# Tuning a nanobody against a grouper lectin

The starting design is a nanobody of 113 residues, modeled with its three CDR loops and part of its framework against a galactose-specific, nattectin-like lectin from groupers (Epinephelini).

Target: MEEVCEHYPKRSCGRGWEQLDENRCMRIFWAKRNIVGAQKYCGMFGGTLVSLHNSAQMQRVTCLVWRRKFSDSKIWIGTALSDRERQYHNIDGTAVDYTNWYPGLRYSRSKACVESNYKVWGRWHNTDCSEVKHFVCTKALRP

Starting nanobody: QVQLQESGGGLVQAGGSLRLSCAASGNIEDLDVLGWYRQAPGKEREFVAAINYDGDTDYADSVKGRFTISRDNAKNTVYLQMNSLKPEDTAVYYCASGDDEYWGQGTQVTVSS

This is the structural model for those sequences.
């Protein structure tokens, strides 16, 4: 991770936020919440749980988590299974155009929420939405 | 620099009430979200409640319906009204910025049976 994260240095986005991409700031919080609580917490900052659209964004989020050195590195991301369509969707409404599943993904209505850093840094796994864990919020990059 | 100072803790009987206060001072112009966390002996610190500048609130399931967070923006102070207290609510209560950058020193709440 240290060698990988040298290629994804922290870029400040003001007061403890880091830049994720041209349009978004990101932040991981000490608080542990279930998925609903995590999304509400992000909303208090005018933001949402993170959506990931390419490998560079995935790595920047992964390095953000790695730098915090939490005892549990698994985090909520803003992707969840839609009961209605049996498809994953991004909570922020953006298209799911990138995934990084740990091998062996299986659909499960009881494990509809998505964590990252499952067994391997940056790998995704579906899990129970009621679990509490750290999470990454994003908000719009605004002057 | 921001300072957060809790007050209002103490000893109370089960079923009773307490009101905690958190006064924010210093360079507070960007403090949009303030909240309360608590830590019981031998347990991890856990989220209790948060409020933003516009008055939107969020609560942990364990306190919903019993605790009320409010703020006075003119005084830069956040309050936690704690009703129907239970022994399980015994903890040190910390005021913190929502982005977890600033933490108060904590105030002890002890609920006796």

Numbering runs sequentially along each chain, with no antibody scheme. Every structure and binding change here is a computer prediction, untested at the bench.

CDR1 and CDR2 cover a target helix carrying K40, Y41, M44 and F45. CDR3 reaches the target's R27, on a strand, and W30, in the following loop, where the framework also rests. Binder D30 and D58 form salt bridges, the first with target R15 and the second with target R33 and K40.

Each candidate makes changes to the best nanobody so far, called the parent.

## CDR3 and the edge of CDR2

The first candidate is D56N+D99P. In CDR2, D56 only grazes the target's M44. In CDR3, D99 lies against target R27 and F45, holding R27 through a salt bridge and a backbone hydrogen bond. The predicted association is strongly disfavored relative to the parent. No convincing pose emerges, perhaps because this arrangement depends on the D99 salt bridge.

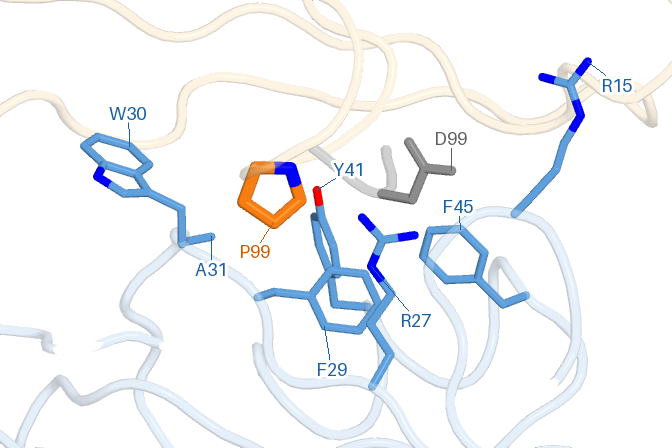
D99P laid onto the parent's pose near target R27 and F45, with the old side chain gray, the new one orange and target residues blue. Each close-up shows one of several predicted models, with close polar atoms joined by dashes; a bond that most other predictions lack is treated as absent in the text.

D56N+G98D repeats the CDR2 change and adds a side chain to CDR3, where G98 has only a backbone hydrogen bond to the target's Y41. This variant's affinity is estimated to be higher than the parent's, and it becomes the new parent. The pose shifts, giving up several framework contacts. D98 forms a salt bridge with target R33 and hydrogen bonds with Y41 and the backbone of W30 and A31, while N56 bonds to the backbone of M44. Either change could be responsible.

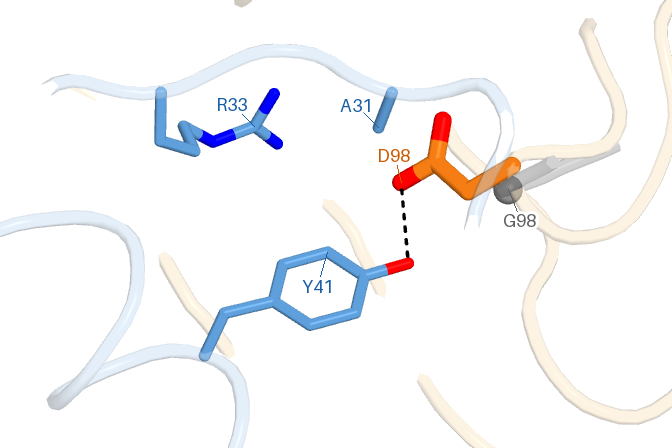
G98D beside target A31, R33 and Y41, with the old binder laid onto the new pose.

Now D99P comes alone. In this parent, D99 keeps its salt bridge to target R27 and has a backbone hydrogen bond to R68. The model expects greatly improved binding, and the proline is carried forward. P99 retains the R68 bond and lies against R27, while binder D98 gains contact with target F29. Proline's restricted backbone may hold the loop in a useful shape. This design differs from the first candidate only by G98D, so the proline's value appears to depend on its neighbor.

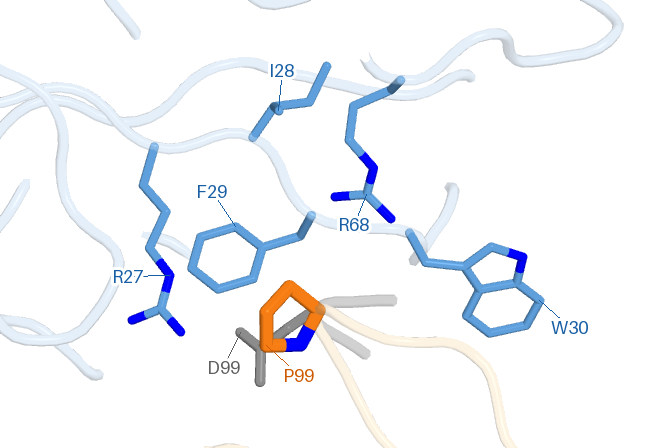
D99P among target R27, F29, W30 and R68.

N56M+P99W puts larger side chains where N56 bonds to the target's M44 backbone and P99 meets R27 and R68. The modeling suggests that the pair loosens binding sharply, and it yields no reliable pose. Methionine cannot replace asparagine's side-chain hydrogen bond, and tryptophan lacks proline's backbone constraint, so both are suspects.

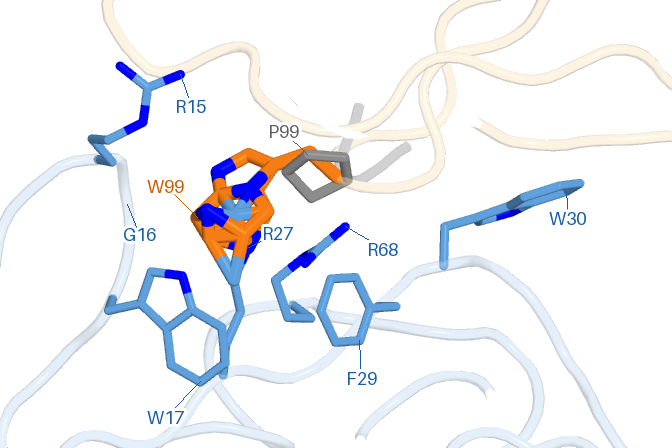
P99W near target W17, R27, F29 and R68.

Y59L+P99S changes a CDR2 tyrosine that just brushes the target's K40, along with the proline resting on R27. Predicted binding is much worse than the parent's. L59 makes a backbone hydrogen bond to K40, and S99 keeps the bond to R68 but leaves R27. Binder D98 also loses its hold on target W30, which hints at a less well ordered CDR3, though Y59L may contribute.

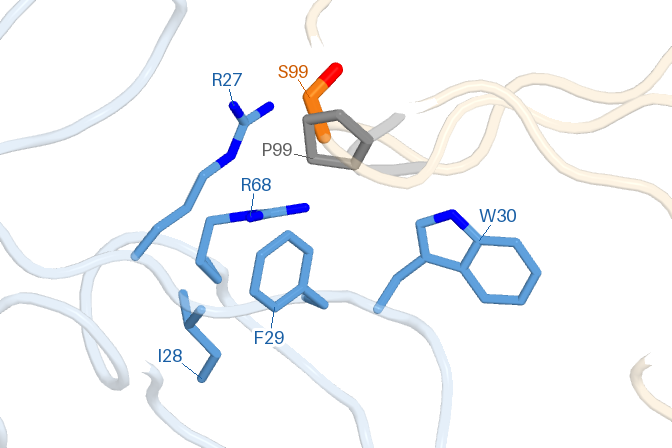
P99S with target R27, F29, W30 and R68.

## CDR2 along the target helix

In A50M+D58W, the changes fall on A50, which sits against the target's M44, and D58, which pairs with R33 and touches K40 and M44. The computed association is heavily disfavored, with no dependable pose. Two enlarged side chains may be more than the space along the helix can take.

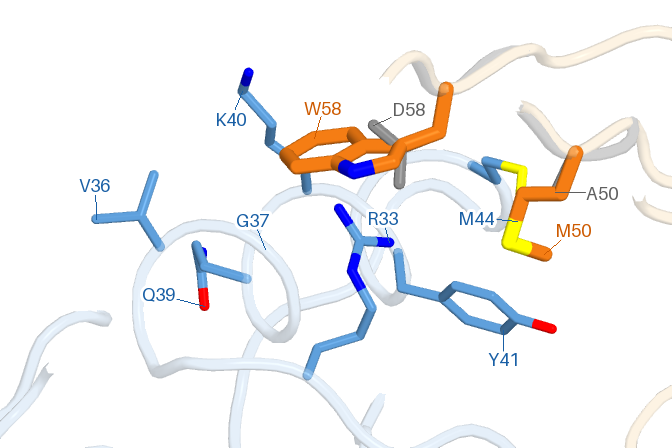
A50M and D58W laid onto the parent's pose, near target R33, K40, Y41 and M44.

N52D+Y59L revisits the tyrosine at the fringe of target K40 and alters N52, which bonds to the M44 backbone and touches F45. Affinity is estimated to be far lower than the parent's. The pose moves, D52 pairs with target R33, and L59 merely skims S71. Binder N56 loses its M44 bond too. Aspartate cannot donate a side-chain hydrogen bond as asparagine does, which may help dislodge CDR2, but the two changes cannot be separated.

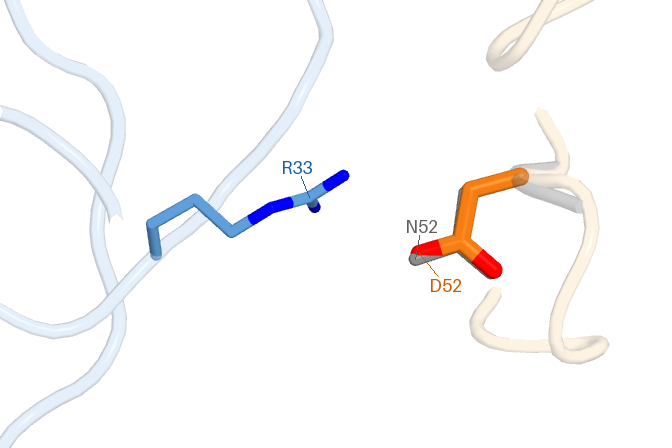
N52D and target R33, with the old binder laid onto the new pose.

N52T changes only that asparagine at the target's M44 and F45. The model expects diminished binding. T52 touches both residues, but the hydrogen bond to the M44 backbone is gone, as is binder V33's contact with M44. The shorter, branched threonine probably cannot reach where the amide does.

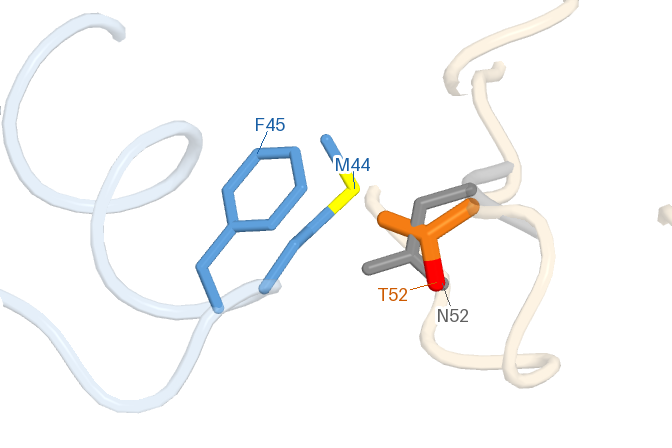
N52T against target M44 and F45.

## The W30 loop and its neighbors

D98F+E101G alters CDR3 twice. D98 touches target F29 and W30 and hydrogen bonds with Y41 and the backbone of W30 and A31, while E101 lies on W30 and bonds to it. The modeling suggests a far looser association and settles on no trustworthy pose. Phenylalanine has no polar side-chain atoms to offer, and glycine leaves nothing to cover W30.

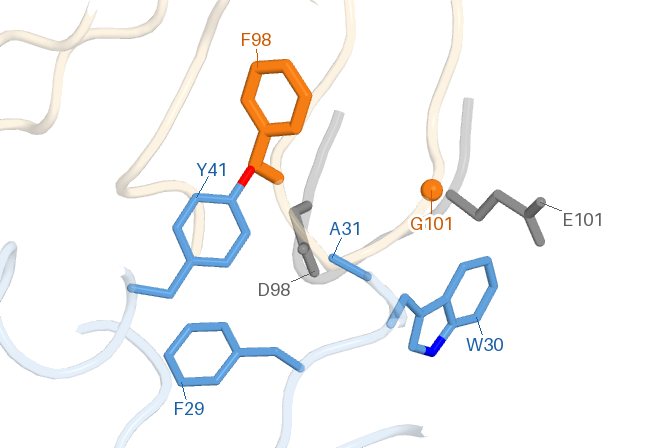
D98F and E101G near target F29, W30, A31 and Y41.

N52D+P99L replaces the asparagine bonded to the target's M44 backbone and the proline against R27. Computed binding is much worse than the parent's, and the placement is uncertain. Losing a hydrogen bond donor in CDR2 and loosening CDR3 could each explain it.

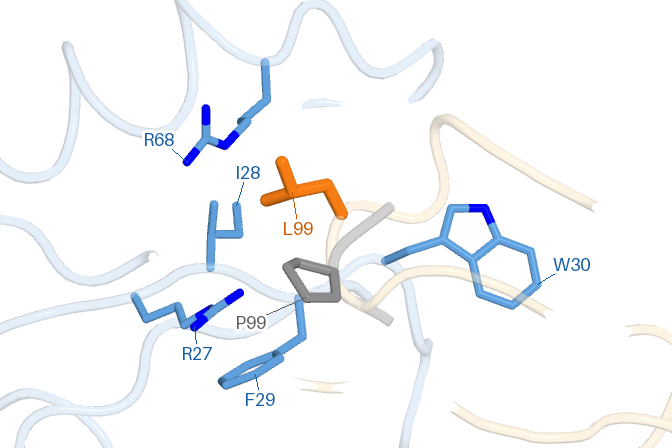
P99L near target R27, F29, W30 and R68.

N52I+D98I puts isoleucine at two polar positions, N52 by the target's M44 and D98 by W30, A31 and Y41. The predicted association is strongly disfavored, again without a credible pose. Both sites present target backbone, whose polar groups an isoleucine side chain cannot satisfy.

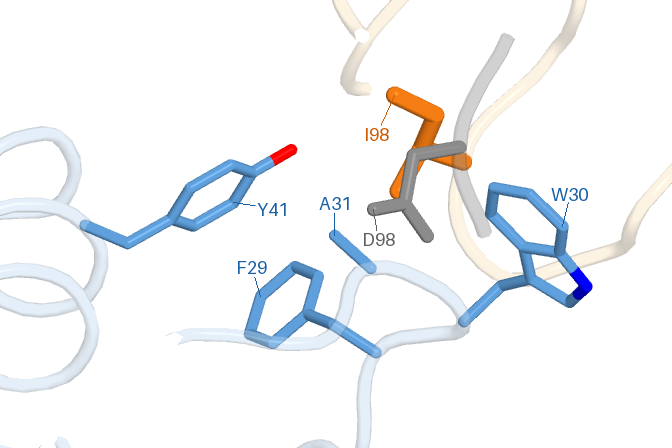
D98I with target F29, W30, A31 and Y41.

D98I by itself changes the residue bonded to target W30, A31 and Y41 while leaving N52 in place. Its estimated affinity is far below the parent's, and no clear pose forms. This change alone is therefore enough to upset the model. Despite the aromatic surroundings, the site seems to need a small polar side chain.

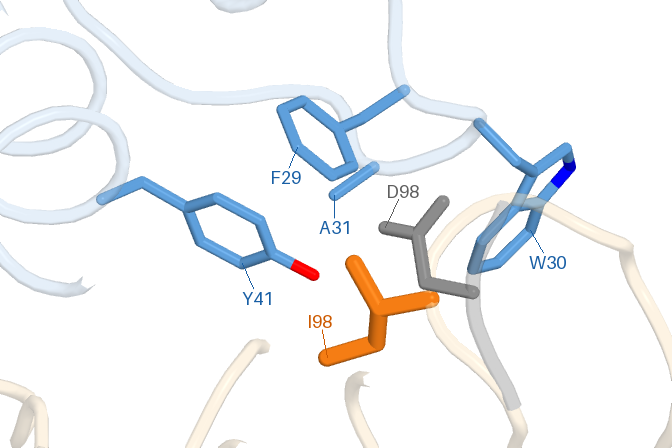
D98I laid onto the parent's pose, near target F29, W30, A31 and Y41.

## Around R27 and across the helix

P99H is another single change, at the proline that meets target R27 and R68. The model expects greatly diminished binding. H99 hydrogen bonds to R27 and keeps the backbone bond to R68, but binder D98 loses its bond to the target's W30 backbone, and binder D32 leaves F45. The same losses accompany the serine variant, which supports the idea that proline works by positioning its neighbors.

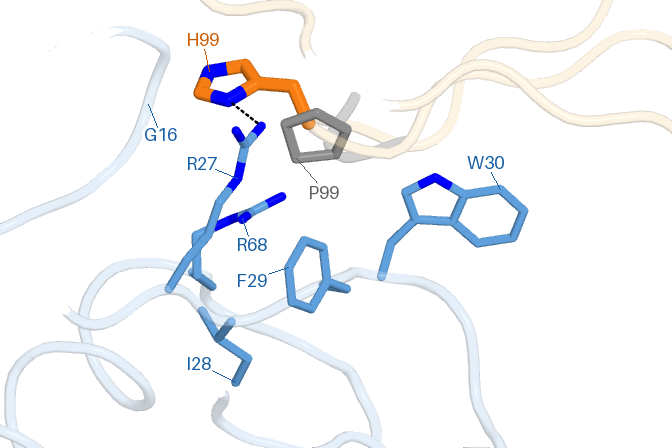
P99H beside target R27, F29, W30 and R68.

N52W+N56W swaps both CDR2 asparagines that bond to the target's M44 backbone. The modeling suggests that this loosens binding severely, and offers no firm pose. Tryptophan might seem a match for the target's M44 and F45, but two such rings probably cannot fit where the small amides do.

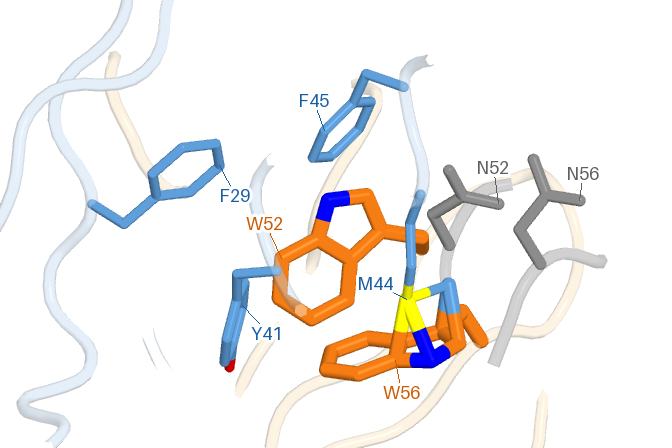
N52W and N56W near target Y41, M44 and F45.

D32G+D98G removes two acidic side chains. D32, in CDR1, has a salt bridge to target R27 and touches F45, and D98 holds W30, A31 and Y41. Predicted binding is far worse than the parent's. The pose shifts, G32 makes no lasting contact, and G98 has just a backbone bond to R27. Binder N52 and N56 lose contacts with the helix, suggesting that one or both aspartates help locate the whole nanobody.

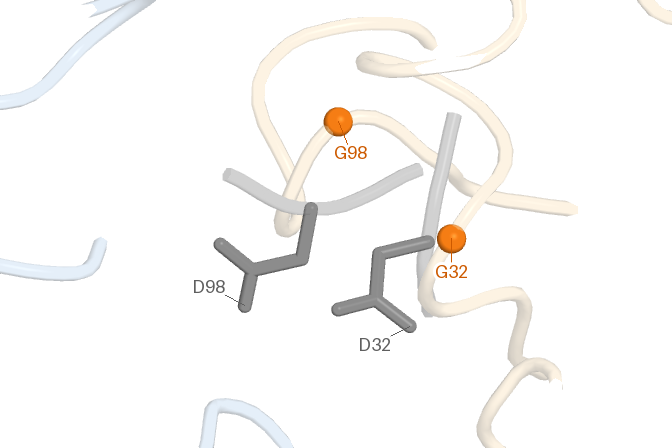
D32G and D98G, with the old binder laid onto the new pose.

D58L+E101R also replaces two acids: D58, which pairs with target R33 beside K40 and M44, and E101, which hydrogen bonds to W30. The predicted association is favored over the parent's, and both changes are kept. L58 gives up the salt bridge and nestles against K40, Y41 and M44. R101 lies on W30 without the hydrogen bond, and P99 gains contact with target F29. Leucine plausibly suits the helix's nonpolar surface, and arginine can sit well on an aromatic ring, but neither change is tested alone.

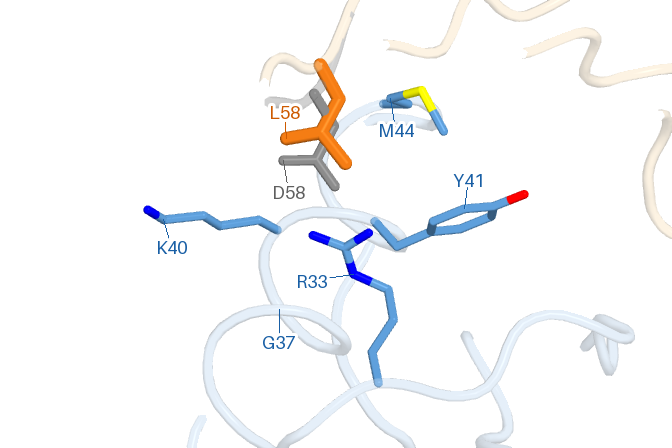
D58L among target R33, K40, Y41 and M44.

## What this lectin asks of a binder

The best design overall carries D56N+D58L+G98D+D99P+E101R. It has a confidently modeled interface and is predicted to bind far better than the start.

Final nanobody: QVQLQESGGGLVQAGGSLRLSCAASGNIEDLDVLGWYRQAPGKEREFVAAINYDGNTLYADSVKGRFTISRDNAKNTVYLQMNSLKPEDTAVYYCASDPDRYWGQGTQVTVSS

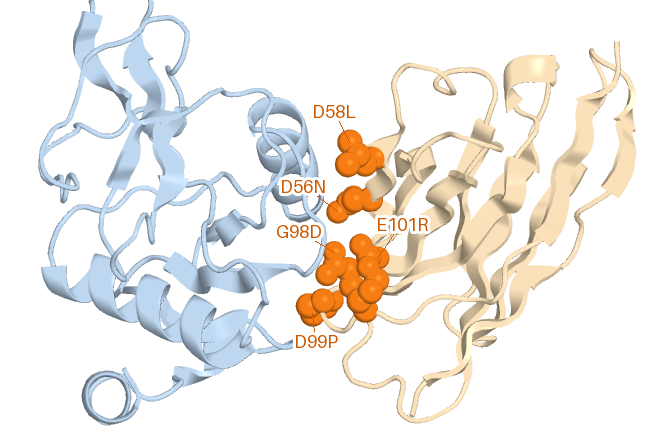
The final complex, with the target pale blue, the binder pale orange and side chains that differ from the start as orange spheres.

In CDR3, the predictions favor aspartate at binder position 98, bonding with the target's W30 loop and Y41, followed by proline at 99 against R27 and F29. The proline helps only in the design that already has that aspartate. Arginine at 101 is compatible with the surface of target W30.

Along the target helix, they favor asparagine at binder position 52, bonded to the M44 backbone. The best design adds a second asparagine at 56 and covers the target's Y41, M44 and F45 with the modest nonpolar side chains of V33, A50 and L58. Binder D32 and D54 supply salt bridges to target R27 and R15.

The predictions argue against a hydrophobic residue at 98 and against replacing N52 or P99. Every candidate that puts tryptophan in CDR2 also fares badly, though always alongside another change. An individual salt bridge can be expendable: those at 58 and 99 disappear as predicted binding improves, while the hydrogen bonds to the target's backbone remain.